Researcher: The binder, an antibody Fv, covers a helical face and neighbouring loops on an addiction module toxin of the RelE/StbE family.

The target sequence is: MHLISMKAILDAVNTFPHHKEELLLLGRVIEKGNCPTPAALKKLYPTLDNFKYLDKHYIIDIANNNLRVVALIFFESQKFYVRHVFTHKEYDRFTDKHRAKGKK

The starting design is: VH: EVQLVQSGAEVKKPGSSVKVSCKASGYTLRYFIVSWVRQAPGQGLEWMGEILPVIDETYYAQKFQGRVTITADESTSTAYMELSSLRSEDTAVYYCARTPISLRFVLDYWGQGTLVTVSS VL: NFMLTQPHSVSESPGKTVTISCTRSSGDSSGSRVQWYQQRPGSAPTTVIYRGSNRPSGVPDRFSGSIDSSSNSASLTISGLKTEDEADYYCQSGDTSLKVSVFGGGTKLTVL

Here is the predicted structure of the unmutated complex.
Amino acid sequence: MHLISMKAILDAVNTFPHHKEELLLLGRVIEKGNCPTPAALKKLYPTLDNFKYLDKHYIIDIANNNLRVVALIFFESQKFYVRHVFTHKEYDRFTDKHRAKGKK
Amino acid sequence: EVQLVQSGAEVKKPGSSVKVSCKASGYTLRYFIVSWVRQAPGQGLEWMGEILPVIDETYYAQKFQGRVTITADESTSTAYMELSSLRSEDTAVYYCARTPISLRFVLDYWGQGTLVTVSS
Amino acid sequence: NFMLTQPHSVSESPGKTVTISCTRSSGDSSGSRVQWYQQRPGSAPTTVIYRGSNRPSGVPDRFSGSIDSSSNSASLTISGLKTEDEADYYCQSGDTSLKVSVFGGGTKLTVL
């Protein structure tokens, strides 16, 4: 897949410097890993799941499940956009906001 | 079922090399890290290095840098560890183990071990 | 590089609780990167705890792991101790910046 925009990864490295190498590894694996389908990507990252609040968004746990990545993924065009990198607490707050919007 | 099956015991002379194989079954070798750990008789476990086949990267413990080579062959689902310039202190059981790429340094399945004896 | 220090041996009676410590010598890595392995004589190691406190499928819930980041240490606790728990136990952790892993020296558990 083509990783579009390193900005979110680099921002996450600044926020989570202890996880720098796992964050950079995600970038290398996406670029080199040849994952044409959700099933292929799930073999590399078994925690891959749909993010139910936004179309074509997915979640992946990295760094021994210390970080959760929210990604916009176009499997047809093989493009991978890192949107957010969260702790589990930050992810829970993010999903709470989306759930509240969906109720309105 | 995940299995790692290693090659048989070897007896080597000092100064020679040994190449231990680790055949993976029940999963796709490309998507997992293969780690190598040794244990000298009566001693503890010692990490030697690992390979990440999906990105073709290898990392070695400093102690073994220059003497160890870890490779993977996806077509045969087999990883290899080669140790050169053998000495008597390299006598040990050598293990391969599997590591998920998202759970760095976690060894979830182990091979049965391969005894390498280095003697004159 | 860093070292992981474990007690050389521990012993306790069946049905009791034992705790094995693992202390990192320098640097602070996330305690979530500590694993514990059990090795019975003549056998390959098996994983009993990963990421500090998680049990693989098939490991009894009487095995638990904990992390104390303030003291740079991890612990393996075995409650309801059984004679079959008699084995060597190794902690292990990695350094993602140096891309290396280290094992502790091992602890022989005797169940008396």

How do they meet?

Modeller: VH lies over a hydrophobic patch formed by target Leu25, Val29, Leu44 and Tyr45, bordered by Arg28 and Lys32. VL faces target Glu21 and Glu22, and both chains reach the loop around target Asn64. Numbering is sequential along each chain. All structures and outcomes here are computed, so experiments might show something different. Each mutant is built on and compared with the template, the best design so far.

Researcher: What happens with VH Ile55Tyr, VH Ser102Glu and VL Ser30Gln?

Modeller: Together they are predicted to diminish binding sharply. In the template, VH Ile55 rests against target Val29 and Lys32, VH Ser102 meets target Tyr45 and Asn64, and VL Ser30 grazes target His18. The mutant cannot be placed reliably, so crowding by the larger side chains is only a possibility.

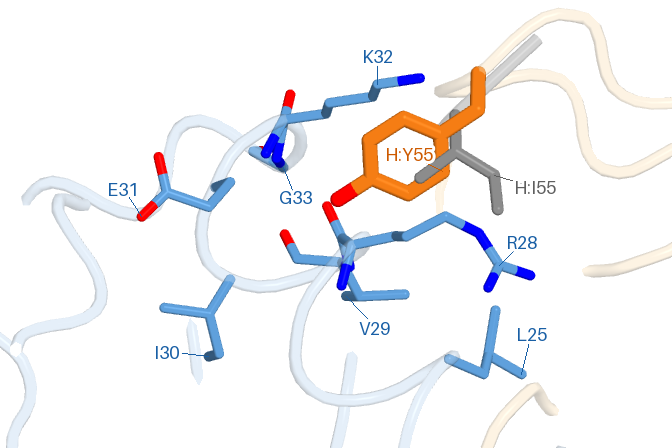
VH Ile55Tyr is overlaid on the template's pose near target Val29 and Lys32, with the old side chain gray, the new orange and target residues blue. Dashes in these pictures mark polar contacts in a single prediction; the text counts only contacts that most of the models share.

Researcher: And VH Leu103Met, in CDR-H3?

Modeller: Predicted binding is essentially unchanged, and the template stays. Methionine lies against target Asn64 as leucine does, suggesting some tolerance here, although VL Ser32 loses its hydrogen bond to target Asn66.

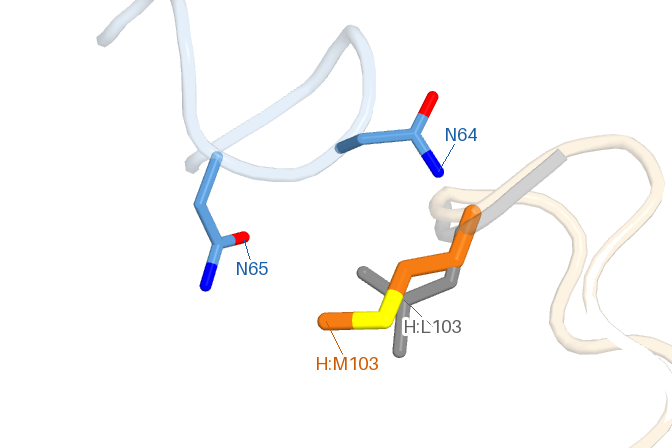
VH Leu103Met is shown beside target Asn64 and Asn65.

Researcher: What about VH Arg104Lys with VL Arg33Ile and Ser97Phe?

Modeller: This mutant is predicted to diminish binding. VL Arg33 hydrogen-bonds to target His19 and Asn64 and forms a salt bridge with Glu22, none of which an isoleucine side chain can do. That may be the main cost, since VH Lys104 keeps the backbone hydrogen bond to target Asn64 and VL position 97 remains peripheral.

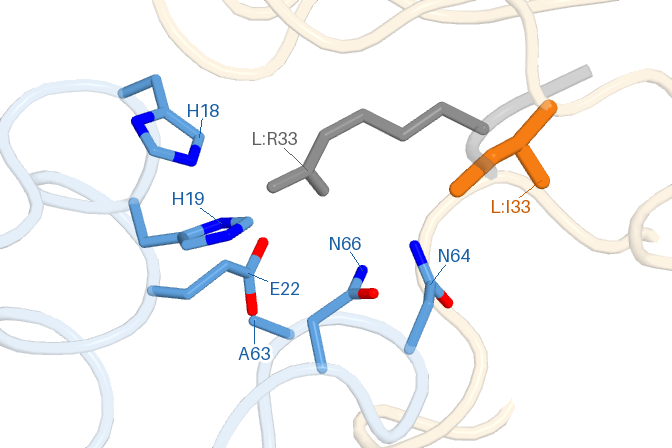
VL Arg33Ile appears with target His19, Glu22 and Asn64.

Researcher: How does VH Leu52Asn fare, in CDR-H2?

Modeller: It is predicted to diminish binding. Leucine sits against target Leu25, whereas polar asparagine hardly reaches it, and CDR-H3 loses contacts with target Leu44 and Asn64. Because the mutation stands alone, it suggests that this spot prefers a hydrophobic partner.

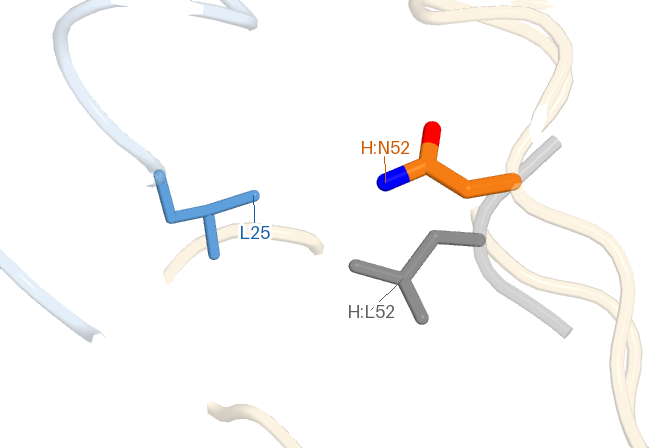
VH Leu52Asn is shown next to target Leu25.

Researcher: And VH Phe32Tyr with VH Glu57Trp?

Modeller: The pair is predicted to diminish binding greatly. VH Phe32 only brushes target Lys43, but VH Glu57 forms a salt bridge with target Arg28. Tryptophan removes that negative charge, a plausible cause, though there is no dependable bound structure to confirm it.

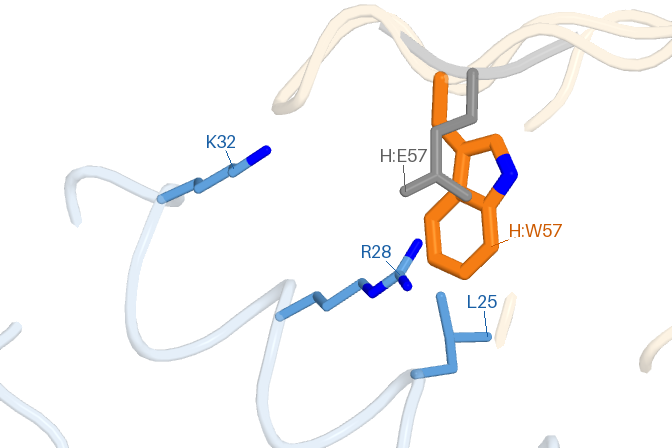
VH Glu57Trp appears with target Leu25, Arg28 and Lys32.

Researcher: What do VH Ile55Asp, VH Leu103Ile and VL Ser30Asn do?

Modeller: They are predicted to diminish binding severely, and the mutant's placement is uncertain. Aspartate would put a charge where isoleucine covers target Val29, and burying a charge is costly. That seems likelier to matter than the milder mutations near target Asn64 and His18.

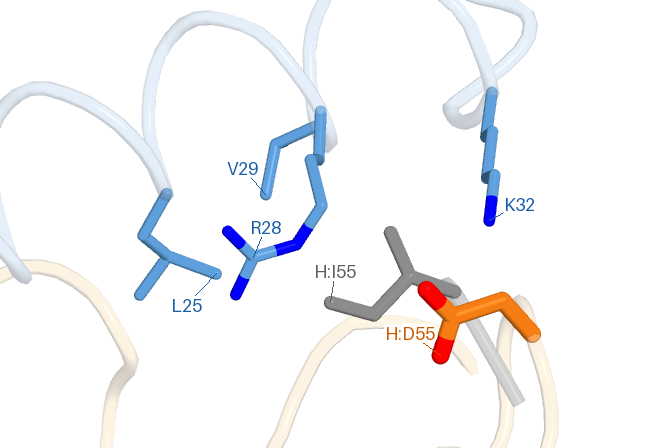
VH Ile55Asp is overlaid on the template's pose near target Val29 and Lys32.

Researcher: How about VH Ser102Leu with VL Thr96Phe?

Modeller: These are predicted to diminish binding substantially. Leucine keeps target Tyr45 and reaches Ile60 and Ile62, but the backbone hydrogen bond to Asn64 disappears. Phenylalanine trades target Glu21 for Ala63 and Asn64, while VH contacts with target Leu25, Lys43 and Leu44 are lost. The added bulk may shift the whole Fv.

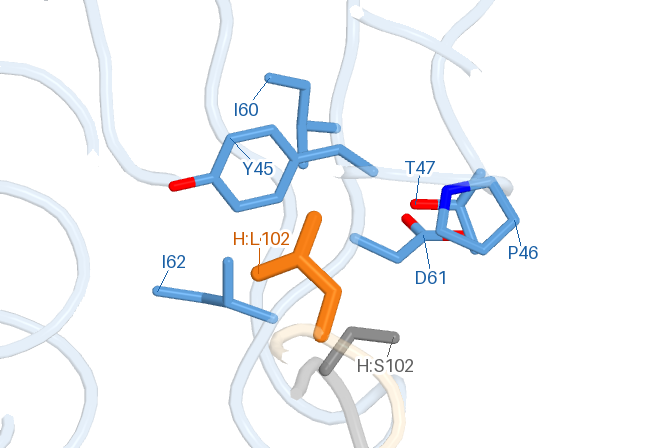
VH Ser102Leu is shown among target Tyr45, Ile60 and Ile62.

Researcher: And VH Ile101Tyr, VH Arg104Asn and VL Ser30Met?

Modeller: That combination is predicted to diminish binding steeply. VH Tyr101 retains isoleucine's contacts with target Val29 and Leu44 but not Tyr45. VH Asn104 meets target Glu22 but gives up the backbone bond to Asn64, and VL Met30 finds no lasting partner. CDR-H3 appears to sit less well.

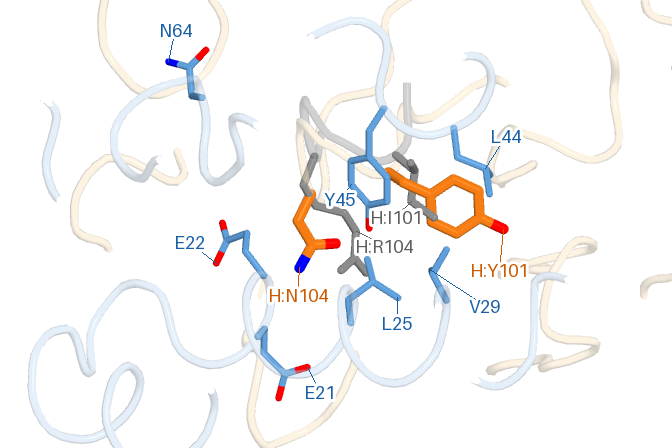
VH Ile101Tyr and Arg104Asn appear with target Glu22, Val29, Leu44, Tyr45 and Asn64.

Researcher: What comes of VH Ile101Met with VL Arg33Leu?

Modeller: The mutant is predicted to diminish binding. Methionine touches target Leu25 instead of Val29, Leu44 and Tyr45, and leucine replaces none of arginine's polar contacts. VH Arg104 gains a salt bridge with target Glu22, apparently too little compensation when VH Ser102 also loses its hold on target Tyr45 and Asn64.

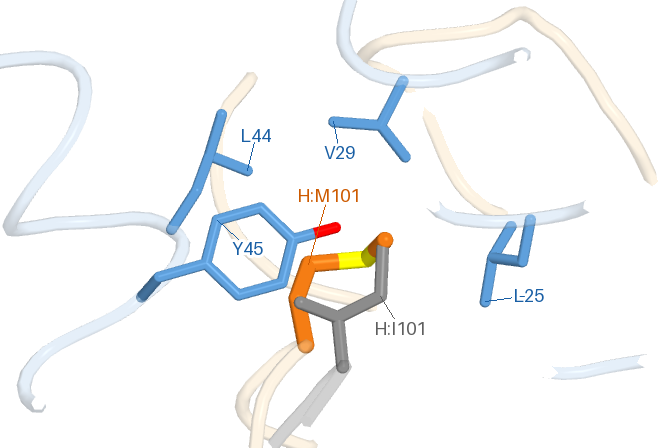
VH Ile101Met is shown with target Leu25, Val29, Leu44 and Tyr45.

Researcher: What about VH Glu57Asp, VH Ser102Met and VL Ser30Asn?

Modeller: They are predicted to diminish binding heavily. Aspartate keeps the salt bridge to target Arg28 with less surface contact, and VL position 30 still skims target His18. Methionine loses serine's contact with target Tyr45 and its backbone bond to Asn64, again hinting that VH position 102 needs to be small.

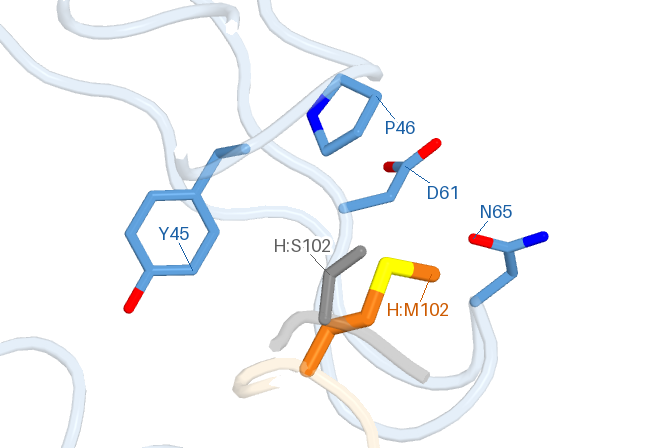
VH Ser102Met appears near target Tyr45, Pro46 and Asn65.

Researcher: And VL Arg33Tyr, in CDR-L1?

Modeller: It is predicted to boost binding, and this mutant becomes the template. Tyrosine gives up arginine's polar contacts but lies against target Asn64 and Asn66, hydrogen-bonding to the latter. VH Arg104 takes over the salt bridge with target Glu22, and VH Ile55 gains contact with target Arg28. Both gains also occur in the mutant carrying VL Leu33, so tyrosine's own ring and hydroxyl probably matter.

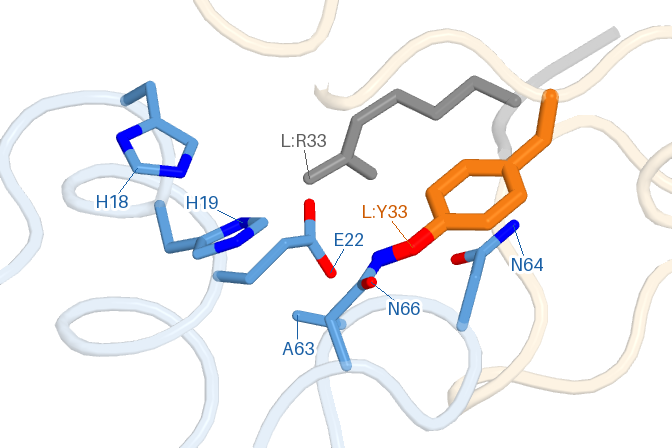
VL Arg33Tyr is shown with target Glu22, Asn64 and Asn66.

Researcher: How do VH Arg30Tyr, VH Glu57Asp and VL Tyr33Lys compare?

Modeller: They are predicted to diminish binding strongly. The hydrogen bond from VH position 30 moves from the backbone of target Gly33 to that of Asn34, and aspartate keeps only the salt bridge to target Arg28. Lysine loses tyrosine's fit against target Asn64 and Asn66, while the bonds from VH Ser102 to target Asn64 and VH Arg104 to target Glu22 vanish. The cost may be shared.

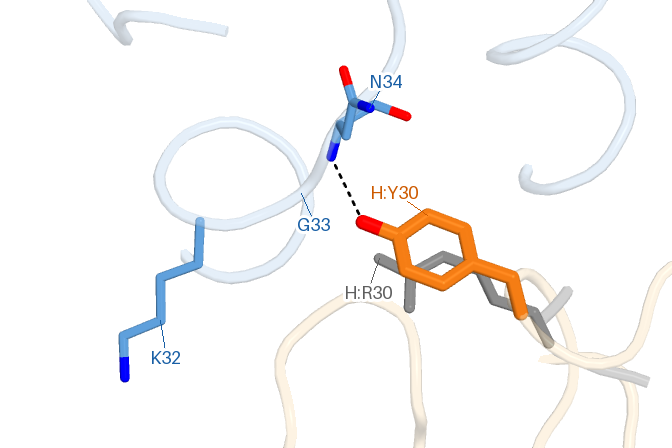
VH Arg30Tyr appears beside target Lys32, Gly33 and Asn34.

Researcher: What about VH Pro100Met with VH Leu103Thr?

Modeller: This pair is predicted to boost binding, and both join the template. Proline has no stable target contact, whereas methionine reaches target Pro46, and threonine preserves the contact with Asn64. VH Ile101 loses target Leu44 and Tyr45, while VH Val54 gains target Val29. The new hydrophobic contact at Pro46 may help, but its effect is not isolated.

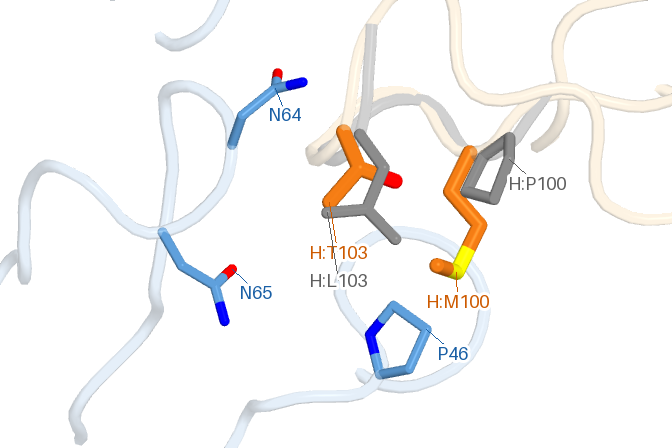
VH Pro100Met and Leu103Thr are shown with target Pro46, Asn64 and Asn65.

Researcher: And Ile55Gln, Tyr59Trp and Arg104Ser, all in VH?

Modeller: The trio is predicted to diminish binding drastically, and no trustworthy bound arrangement emerges. In the template, VH Ile55 covers target Arg28, Val29 and Lys32, VH Tyr59 grazes Arg28, and VH Arg104 pairs with target Glu22. Removing both hydrophobic cover and a salt bridge could explain the result.

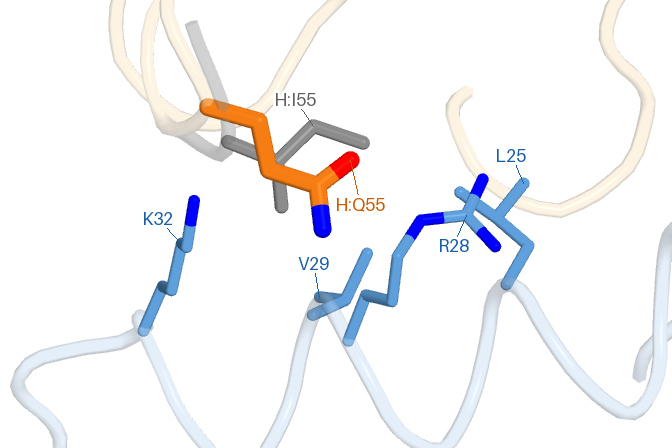
VH Ile55Gln is overlaid on the template's pose near target Arg28, Val29 and Lys32.

Researcher: What do VH Val54Thr, VH Thr103Asn and VL Ser97Leu give?

Modeller: They are predicted to boost binding and are carried forward. The contacts do not explain why. VH Thr54 only brushes target Val29 and Leu44, where valine sits snugly, VH Asn103 loosens the contact with target Asn64, and VL Leu97 loses serine's faint touch on target Glu21.

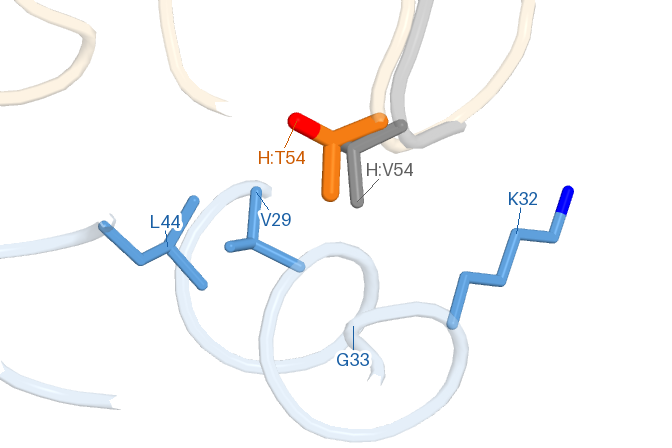
VH Val54Thr appears with target Val29, Lys32, Gly33 and Leu44.

Researcher: Which design is best overall?

Modeller: The one carrying VH Val54Thr, Pro100Met and Leu103Asn with VL Arg33Tyr and Ser97Leu. Its predicted binding is far better than the starting design's, and its interface is modelled with confidence.

Its sequence is: VH: EVQLVQSGAEVKKPGSSVKVSCKASGYTLRYFIVSWVRQAPGQGLEWMGEILPTIDETYYAQKFQGRVTITADESTSTAYMELSSLRSEDTAVYYCARTMISNRFVLDYWGQGTLVTVSS VL: NFMLTQPHSVSESPGKTVTISCTRSSGDSSGSYVQWYQQRPGSAPTTVIYRGSNRPSGVPDRFSGSIDSSSNSASLTISGLKTEDEADYYCQSGDTLLKVSVFGGGTKLTVL

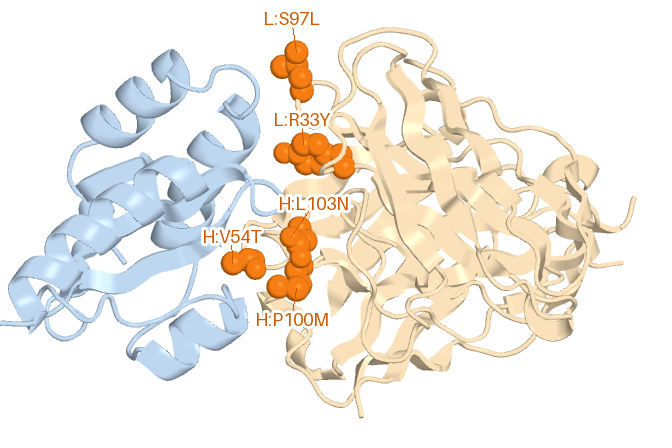
The final complex shows the target in pale blue and the binder in pale orange, with side chains that differ from the start as orange spheres.

Researcher: What does this target want from a binder?

Modeller: The predictions favor aliphatic side chains at VH positions 52, 55 and 101 over target Leu25 and Val29, with VH Tyr31 against target Lys43 and Leu44, and VH Met100 against target Pro46. Complementary charges flank that patch: VH Glu57 for target Arg28, and VH Arg104 for target Glu22. At target Asn64, they favor tyrosine at VL position 33 and backbone hydrogen bonds from VH Arg104 and a small VH Ser102, while VH position 103 accepts varied side chains.

They disfavor polar replacements at VH positions 52 and 55, bulk at VH position 102, loss of either flanking charge, and aliphatic residues or lysine at VL position 33. Apart from VH Leu52Asn, those warnings rest on combined mutations and are less certain.